Researcher: The target is a DUF523 domain-containing protein from Desulfovibrionaceae: MNHAALPLVGVSRCLLGQRVRYDGRDKFAPRVAALAGYCLLVPFCPEVEAGMPVPREPAHVGGSPLEPRFVGNRSLEDHTFRLMGRIMARLEELARTPLSGYVFKSGSPSCAAVEMVSVFDDLGRTRGRSLGLFARAFRERFPWIPVADERVLADHSRWADFFKAVRRRHRRRGGEV

The starting design is a 63-residue minibinder: MEEEVTGYIDEEKKLLIIELEGLNRKIEIPYDDDKDGRKKYKESLKEFKKDYKVFLEIEEEEN

This is the structural model for those sequences.
Amino acid sequence: MNHAALPLVGVSRCLLGQRVRYDGRDKFAPRVAALAGYCLLVPFCPEVEAGMPVPREPAHVGGSPLEPRFVGNRSLEDHTFRLMGRIMARLEELARTPLSGYVFKSGSPSCAAVEMVSVFDDLGRTRGRSLGLFARAFRERFPWIPVADERVLADHSRWADFFKAVRRRHRRRGGEV
Amino acid sequence: MEEEVTGYIDEEKKLLIIELEGLNRKIEIPYDDDKDGRKKYKESLKEFKKDYKVFLEIEEEEN
């Protein structure tokens, strides 16, 4: 009977007021912070954890929807290998935890998890859409874990739906799904 | 039990503090000390009370 343990929920760091964005800002989201009353929130920023500075050049998703890349907007430097190395290590870390949910920052080339972002070719033309590189890898690795972003959670009924899904995932009742 | 979710302003730290009394937990919300910030406090408290009701409904179903 492990009723007292809080659900473990991953969160993009900027949503909790940590200044890790490319422009040196945060994107504090009160409705995401509300989950802290009921969940243990574990922050992560794939770009900073991969060693990218703050502030840093903004980036976009390059390559193709099938093989997305993380590309600096001005330099056109491809950071995909460096970023994916840290992402894959993080997914292995998370695989060893009782993770019950994840809240991603919307609109991010690394974290867009609900609505896709544009993919651009080397000439700056759109080639379709993709999830952010971390969000994409996360959802492929953990398709059973509930996912939201700050835009979803801004609506109370969707906040409640997400929280219920997290609680269902957290609950351990032999064979329950 | 009527005051399971309460709120106050910590003016020194510029935080809205929401206390979940039954859970002995706090939620801390930064604010700008202006008219908008205080209006958002009142609206936020209503939402936090709705959140707690959802939590209680889930607890009832699980127990």

Where do they meet?

Modeller: The binder's strands lie against target Phe28, Pro30, Ala34 and Gly37. Its helix covers target Tyr38, Trp159 and Phe163, an aromatic patch bordered by positively charged Arg31, Lys164, Arg167 and Arg171. Every structure and binding effect here is computed, not measured.

Researcher: Binder Leu23 touches target Tyr38, and Glu47 forms a salt bridge with target Arg31. Could L23R with E47R boost affinity?

Modeller: No, predicted binding falls sharply, and no reliable pose emerges. Arginine at 47 may repel target Arg31, while arginine at 23 puts charge on an aromatic surface.

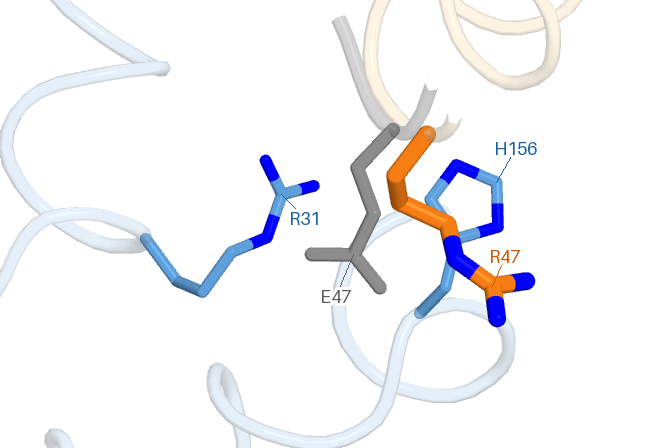
E47R overlaid on the earlier pose near target Arg31 and His156, with the old side chain gray, the new orange and target residues blue. Each close-up shows one of several predicted models, with close polar atoms joined by dashes; the text counts only contacts that most of the models share.

Researcher: Binder Arg25 hydrogen-bonds to the target backbone at Ala36 and Gly37, Ile27 touches target Ala34 and Gly37, and Ile29 meets target Phe28 and Pro30. How would you describe the impact of R25L, I27A and I29F?

Modeller: Strongly negative, by prediction. The binder's placement becomes uncertain, perhaps because leucine cannot supply those hydrogen bonds and alanine covers less surface.

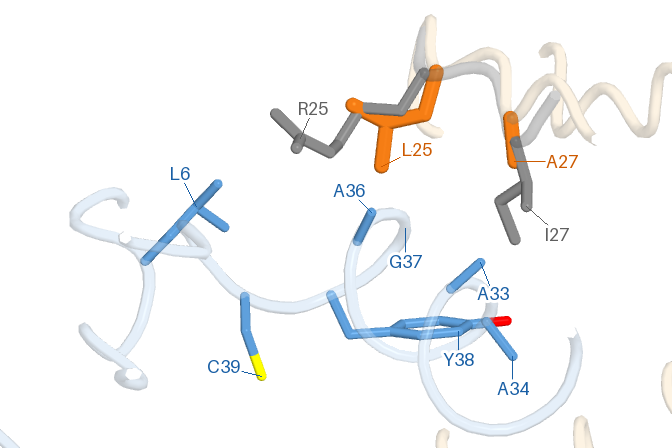
R25L and I27A overlaid on the earlier pose near target Ala34, Ala36 and Gly37.

Researcher: Binder Glu47 and Asp51 pair with target Arg31, and Glu62 with target Arg167. Is the E47W, D51I, E62Y mutant worth synthesizing for tighter binding?

Modeller: No, it is expected to bind far worse, with no convincing arrangement. Removing these acids together probably spoils the charge match.

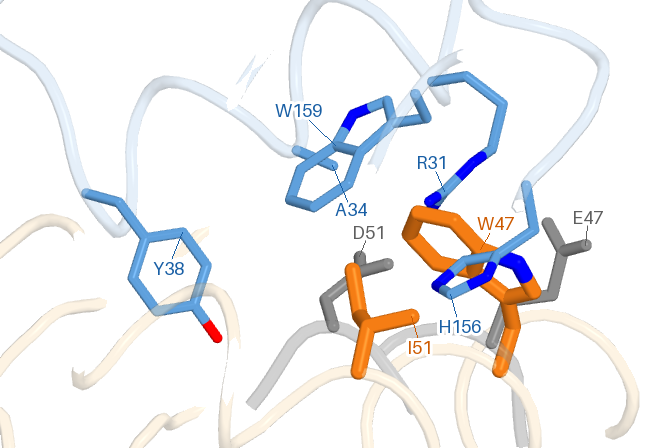
D51I and E47W overlaid on the earlier pose near target Arg31, Tyr38 and Trp159.

Researcher: Quick question: do L23F and E59F, replacing a contact with target Tyr38 and a salt bridge to target Arg167, improve binding?

Modeller: No, modelled binding is much worse. Binder Phe23 meets target Met1 instead, Phe59 finds no steady partner, and Glu47 loses its bridge to target Arg31. The lost charge pairs may explain it.

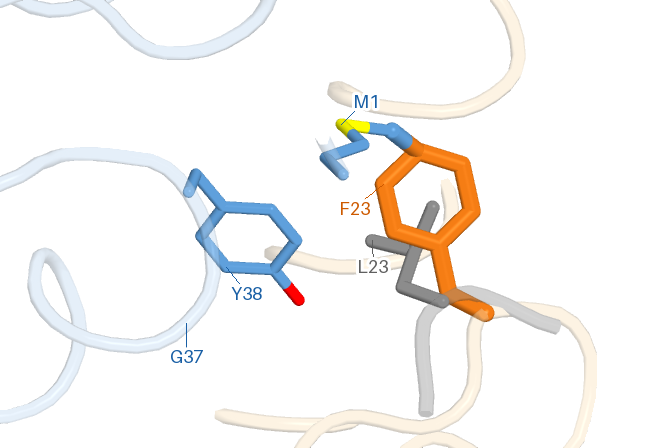
L23F with target Met1, Gly37 and Tyr38.

Researcher: Binder Ile27 and Phe48 both rest on target Ala34. Could I27E with F48E strengthen binding?

Modeller: No, a large loss is predicted, without a dependable pose. Burying carboxylates against a nonpolar surface is probably costly.

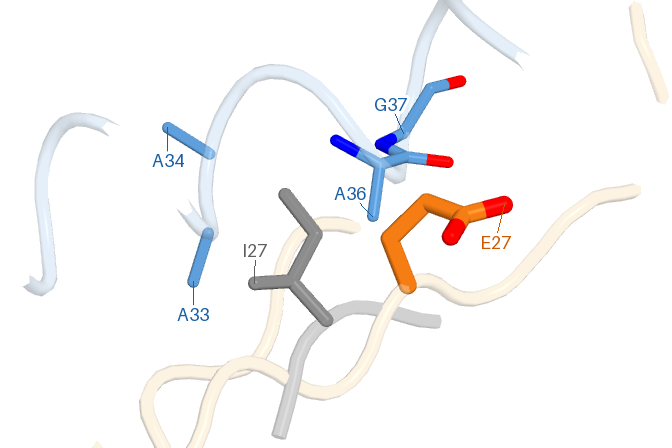
I27E overlaid on the earlier pose near target Ala34 and Gly37.

Researcher: What is the impact of E47D, D51N and E62Q, at the acids pairing with target Arg31 and Arg167?

Modeller: Very negative, most likely: the prediction cannot place this mutant. Salt bridges depend on reach and charge, so even conservative edits may break them.

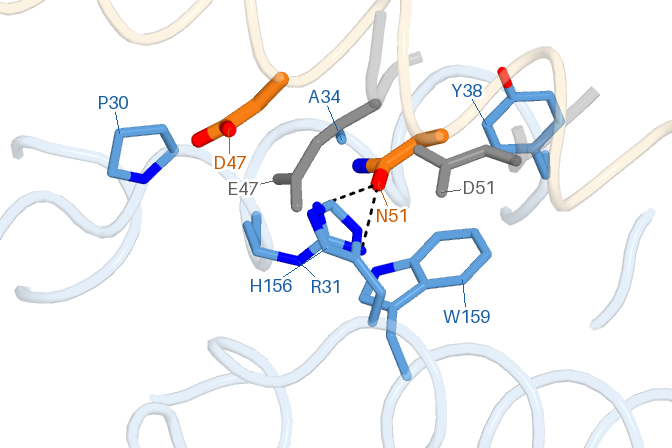
D51N and E47D with target Arg31, Tyr38 and His156.

Researcher: Binder Lys26 has no steady contact, Ile27 meets target Ala34 and Gly37, and Asp51 touches target Arg31, Tyr38, His156 and Trp159. Is the K26R, I27V, D51A mutant worth making?

Modeller: Probably not; predicted binding looks unchanged, so the start remains the running best. Binder Arg26 stays free, Val27 touches target Ala36, and Ala51 keeps only target Trp159. Binder Asp32 gains a bridge to target Arg19, possibly offsetting the losses. The acid at 51 seems dispensable here.

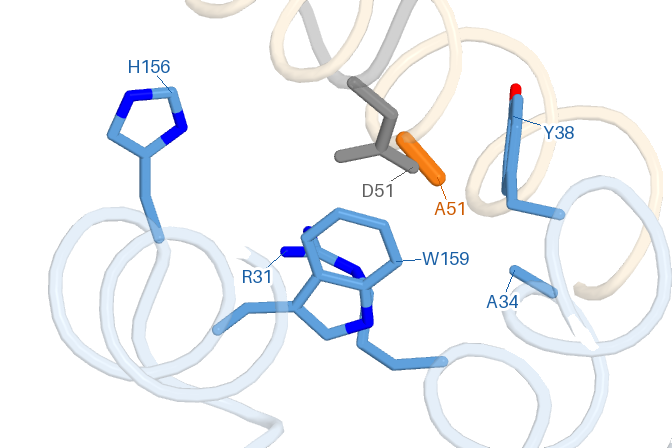
D51A with target Arg31, His156 and Trp159.

Researcher: Do L23P, R25V and E62D make it bind better? The old residues engage target Tyr38, the Ala36–Gly37 backbone and Arg167, respectively.

Modeller: No, computed binding drops steeply. Binder Pro23 and Val25 touch target Gly37, and Asp62 bridges target Arg167 and Arg171. Losing the backbone hydrogen bonds and leucine packing may outweigh that.

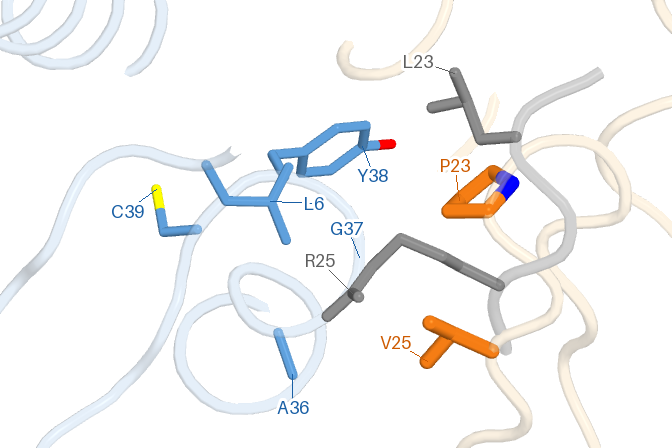
R25V and L23P with target Ala36, Gly37 and Tyr38.

Researcher: Binder Ile29 lies on target Phe28 and Pro30, Lys50 touches target His156, and Glu59 pairs with target Arg167. Could I29F, K50S and E59W boost affinity?

Modeller: No, they are predicted to reduce it greatly. Binder Phe29 adds target Ala33 and Ser50 hydrogen-bonds to target His156, but Trp59 trades the salt bridge for contact with target Met1, plausibly a poor exchange.

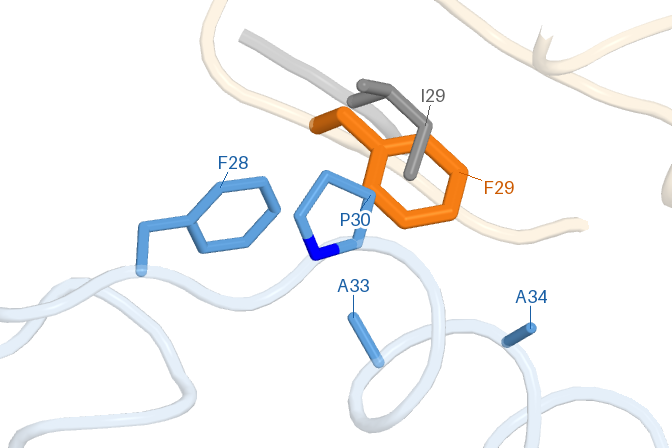
I29F with target Phe28, Pro30 and Ala33.

Researcher: Binder Val54 touches target Ala160 and Lys164, and Ile58 touches target Phe163, Lys164 and Arg167. How do V54L and I58R affect binding?

Modeller: Very negatively in the prediction, with no trustworthy pose. The new arginine would sit among positive charges, so repulsion is plausible.

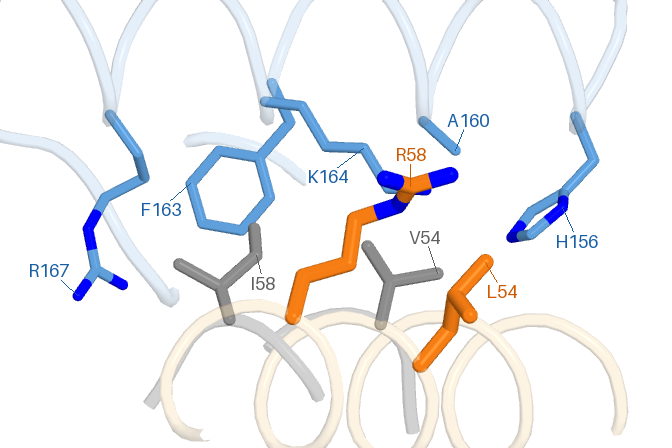
I58R and V54L overlaid on the earlier pose near target Phe163, Lys164 and Arg167.

Researcher: Is the I29M, Y52W, E62Q mutant worth synthesizing? The old residues contact target Phe28, Tyr38 and Arg167, respectively.

Modeller: No, expected binding is far weaker and the placement unresolved. Tryptophan may crowd target Tyr38, and glutamine gives up a charge pair.

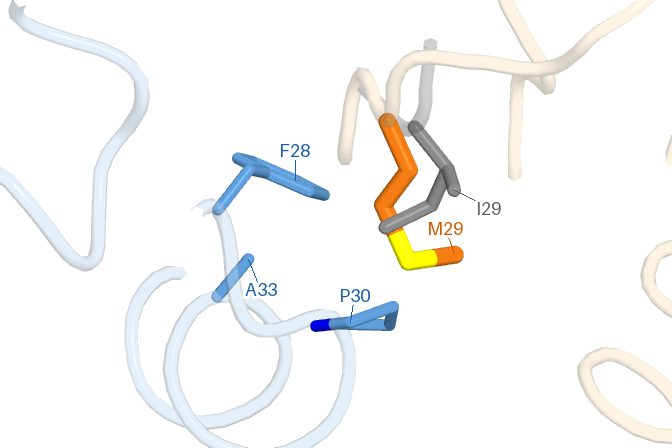
I29M overlaid on the earlier pose near target Phe28 and Pro30.

Researcher: Quick question: do I27Y, E47T and E62D help? Those positions currently meet target Gly37, Arg31 and Arg167, respectively.

Modeller: No, predicted binding is much poorer, with no clear docking. Tyrosine may be too bulky so close to the target helix, though the edits cannot be separated.

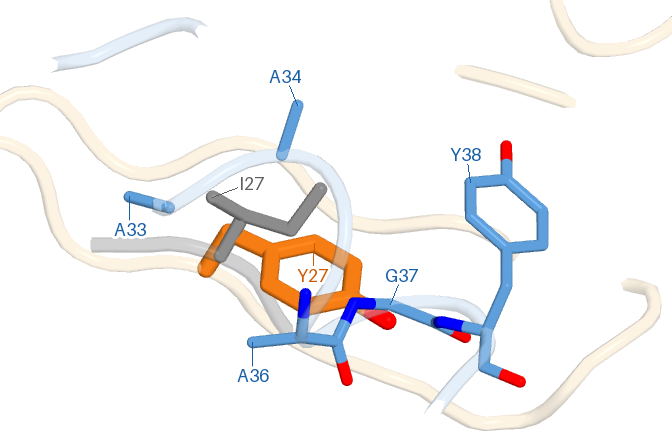
I27Y overlaid on the earlier pose near target Ala34 and Gly37.

Researcher: Binder Leu20 touches target Gly37 and Tyr38, while Asp51 and Glu59 bridge target Arg31 and Arg167. Could L20W, D51Y and E59W tighten binding?

Modeller: No, it likely weakens greatly, and no credible complex is predicted. Large rings may crowd the interface while removing salt bridges.

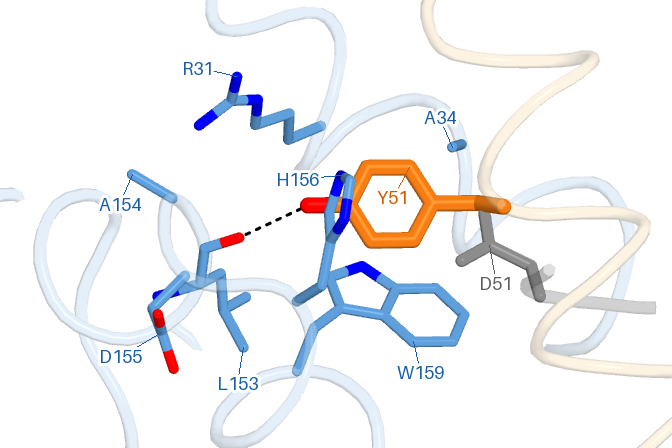
D51Y with target Arg31, His156 and Trp159.

Researcher: Binder Lys40 has no steady partner. Asp51 bridges target Arg31, hydrogen-bonds to target His156 and lies against target Tyr38 and Trp159. How would you describe K40R with D51I?

Modeller: Strongly positive, by prediction, making this the running best. Binder Arg40 bridges target Asp26 and touches Phe28, while binder Ile51 nestles against target Arg31, Ala34, Tyr38 and Trp159. Binder Asp32 also pairs with target Arg19.

Isoleucine probably suits this aromatic pocket because it avoids stripping water from a charge, and arginine's reach may extend the interface. Neither edit gets sole credit. D51I fared badly alongside E47W and E62Y, so its company matters.

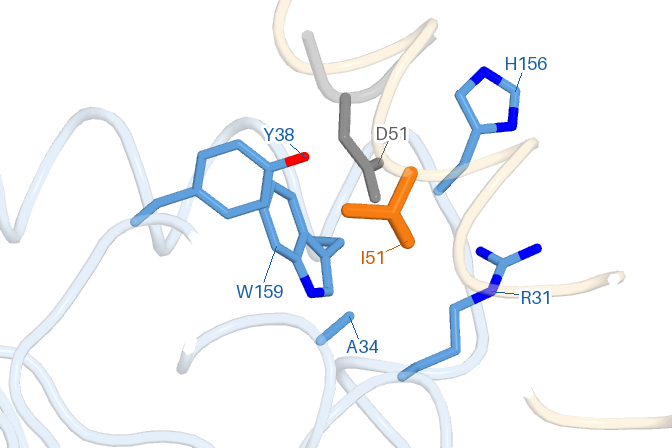
D51I with target Ala34, Tyr38 and Trp159.

Researcher: In that design, binder Leu20 touches target Gly37 and Tyr38, Lys50 sits near target Arg31, and Glu61 bridges target Lys164. Is adding L20E, K50R and E61K worthwhile?

Modeller: No, it is modelled to bind far worse. Binder Glu20 and Arg50 hydrogen-bond to target Tyr38 and His156, but Arg50 remains near a like charge and Lys61 loses the bridge. That loss and partial burial of Glu20 may dominate.

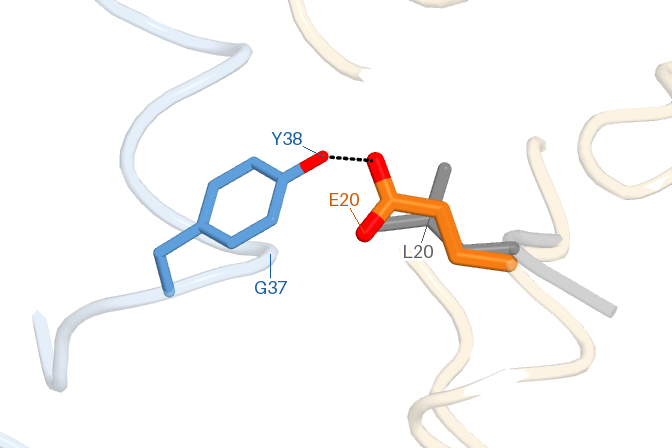
L20E with target Gly37 and Tyr38.

Researcher: Binder Leu20 has those same contacts, Glu47 touches target Pro30 and bridges Arg31, and binder Val54 meets target His156, Trp159 and Ala160. Do L20I, E47V and V54I improve binding?

Modeller: Yes, predicted binding goes up, and this becomes the running best. Binder Ile20 touches target Tyr38, Val47 rests on target Pro30 and Arg31, and Ile54 meets target His156 and Trp159. Compact nonpolar packing may compensate for the salt bridge in this setting, though the contacts don't clearly explain the gain.

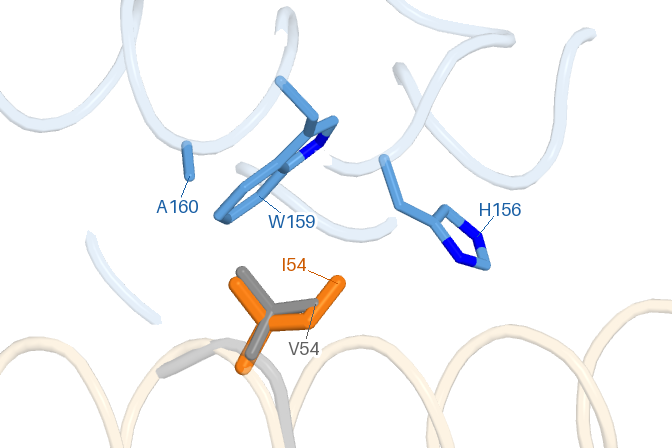
V54I with target His156, Trp159 and Ala160.

Researcher: Binder Pro30 now touches target Gly17, Ser44 grazes target Phe28 and Pro30, and Phe55 lies against target Tyr38 and Phe163. Could P30Q, S44V and F55M boost affinity?

Modeller: No, a steep decline is predicted. Binder Gln30 loses contact, Val44 meets target Phe28, and Met55 adds target Trp159. Binder Leu23 and Ile58 slip off target Tyr38 and Phe163, suggesting a poorer fit over the aromatic patch.

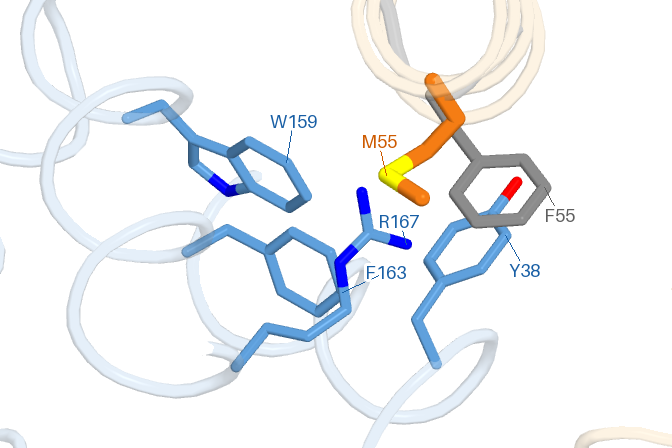
F55M with target Tyr38, Trp159 and Phe163.

Researcher: Binder Arg40 engages target Asp26 and Phe28, Lys50 touches target His156, and Ile51 meets target Ala34, Tyr38 and Trp159. What is the impact of R40W, K50H and I51Y?

Modeller: Strongly negative, as modelled. Binder Trp40 keeps target Phe28 but loses the salt bridge, and His50 hydrogen-bonds to target His156. Binder Tyr51 leaves target Tyr38 and hydrogen-bonds to the target's Leu153 backbone, perhaps being too long for the pocket.

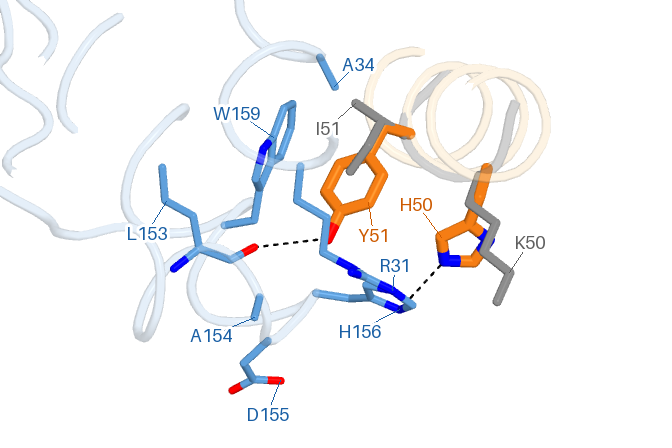
I51Y and K50H with target Leu153, His156 and Trp159.

Researcher: Which design comes out best overall?

Modeller: The one carrying L20I, K40R, E47V, D51I and V54I, with a confidently modelled interface and far better predicted binding than the start: MEEEVTGYIDEEKKLLIIEIEGLNRKIEIPYDDDKDGRKRYKESLKVFKKIYKIFLEIEEEEN

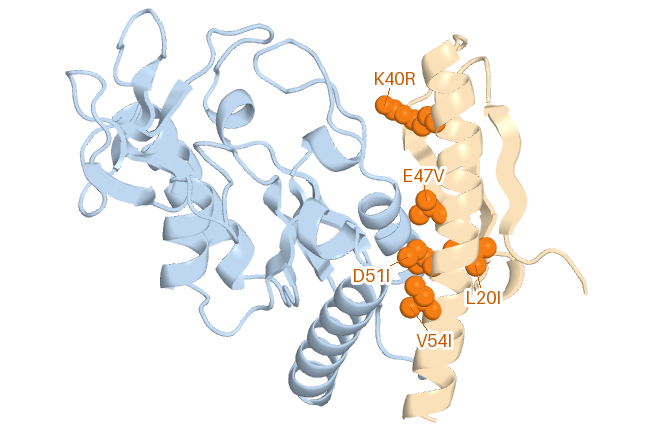
The final complex, target pale blue and binder pale orange, with side chains that differ from the start as orange spheres.

Researcher: What does this target want from a binder?

Modeller: The predictions favor a nonpolar center, with binder Ile51, Ile54, Phe55 and Ile58 covering target Tyr38, Trp159 and Phe163, helped by binder Ile20 and Leu23. Binder Ile27, Ile29, Val47 and Phe48 continue that packing along the target from Phe28 to Gly37.

Around it, they favor matched charges: binder Arg40 and Asp32 facing target Asp26 and Arg19, and binder Glu59, Glu61 and Glu62 facing target Lys164, Arg167 and Arg171. Binder Arg25 supplies a hydrogen bond to the target backbone.

They disfavor charges at binder positions 20, 23, 27, 48 and 58, large rings at 20, 27 and 51, and removing the acids near the helix's end. Because every mutant combines edits, these preferences for individual positions remain inferences.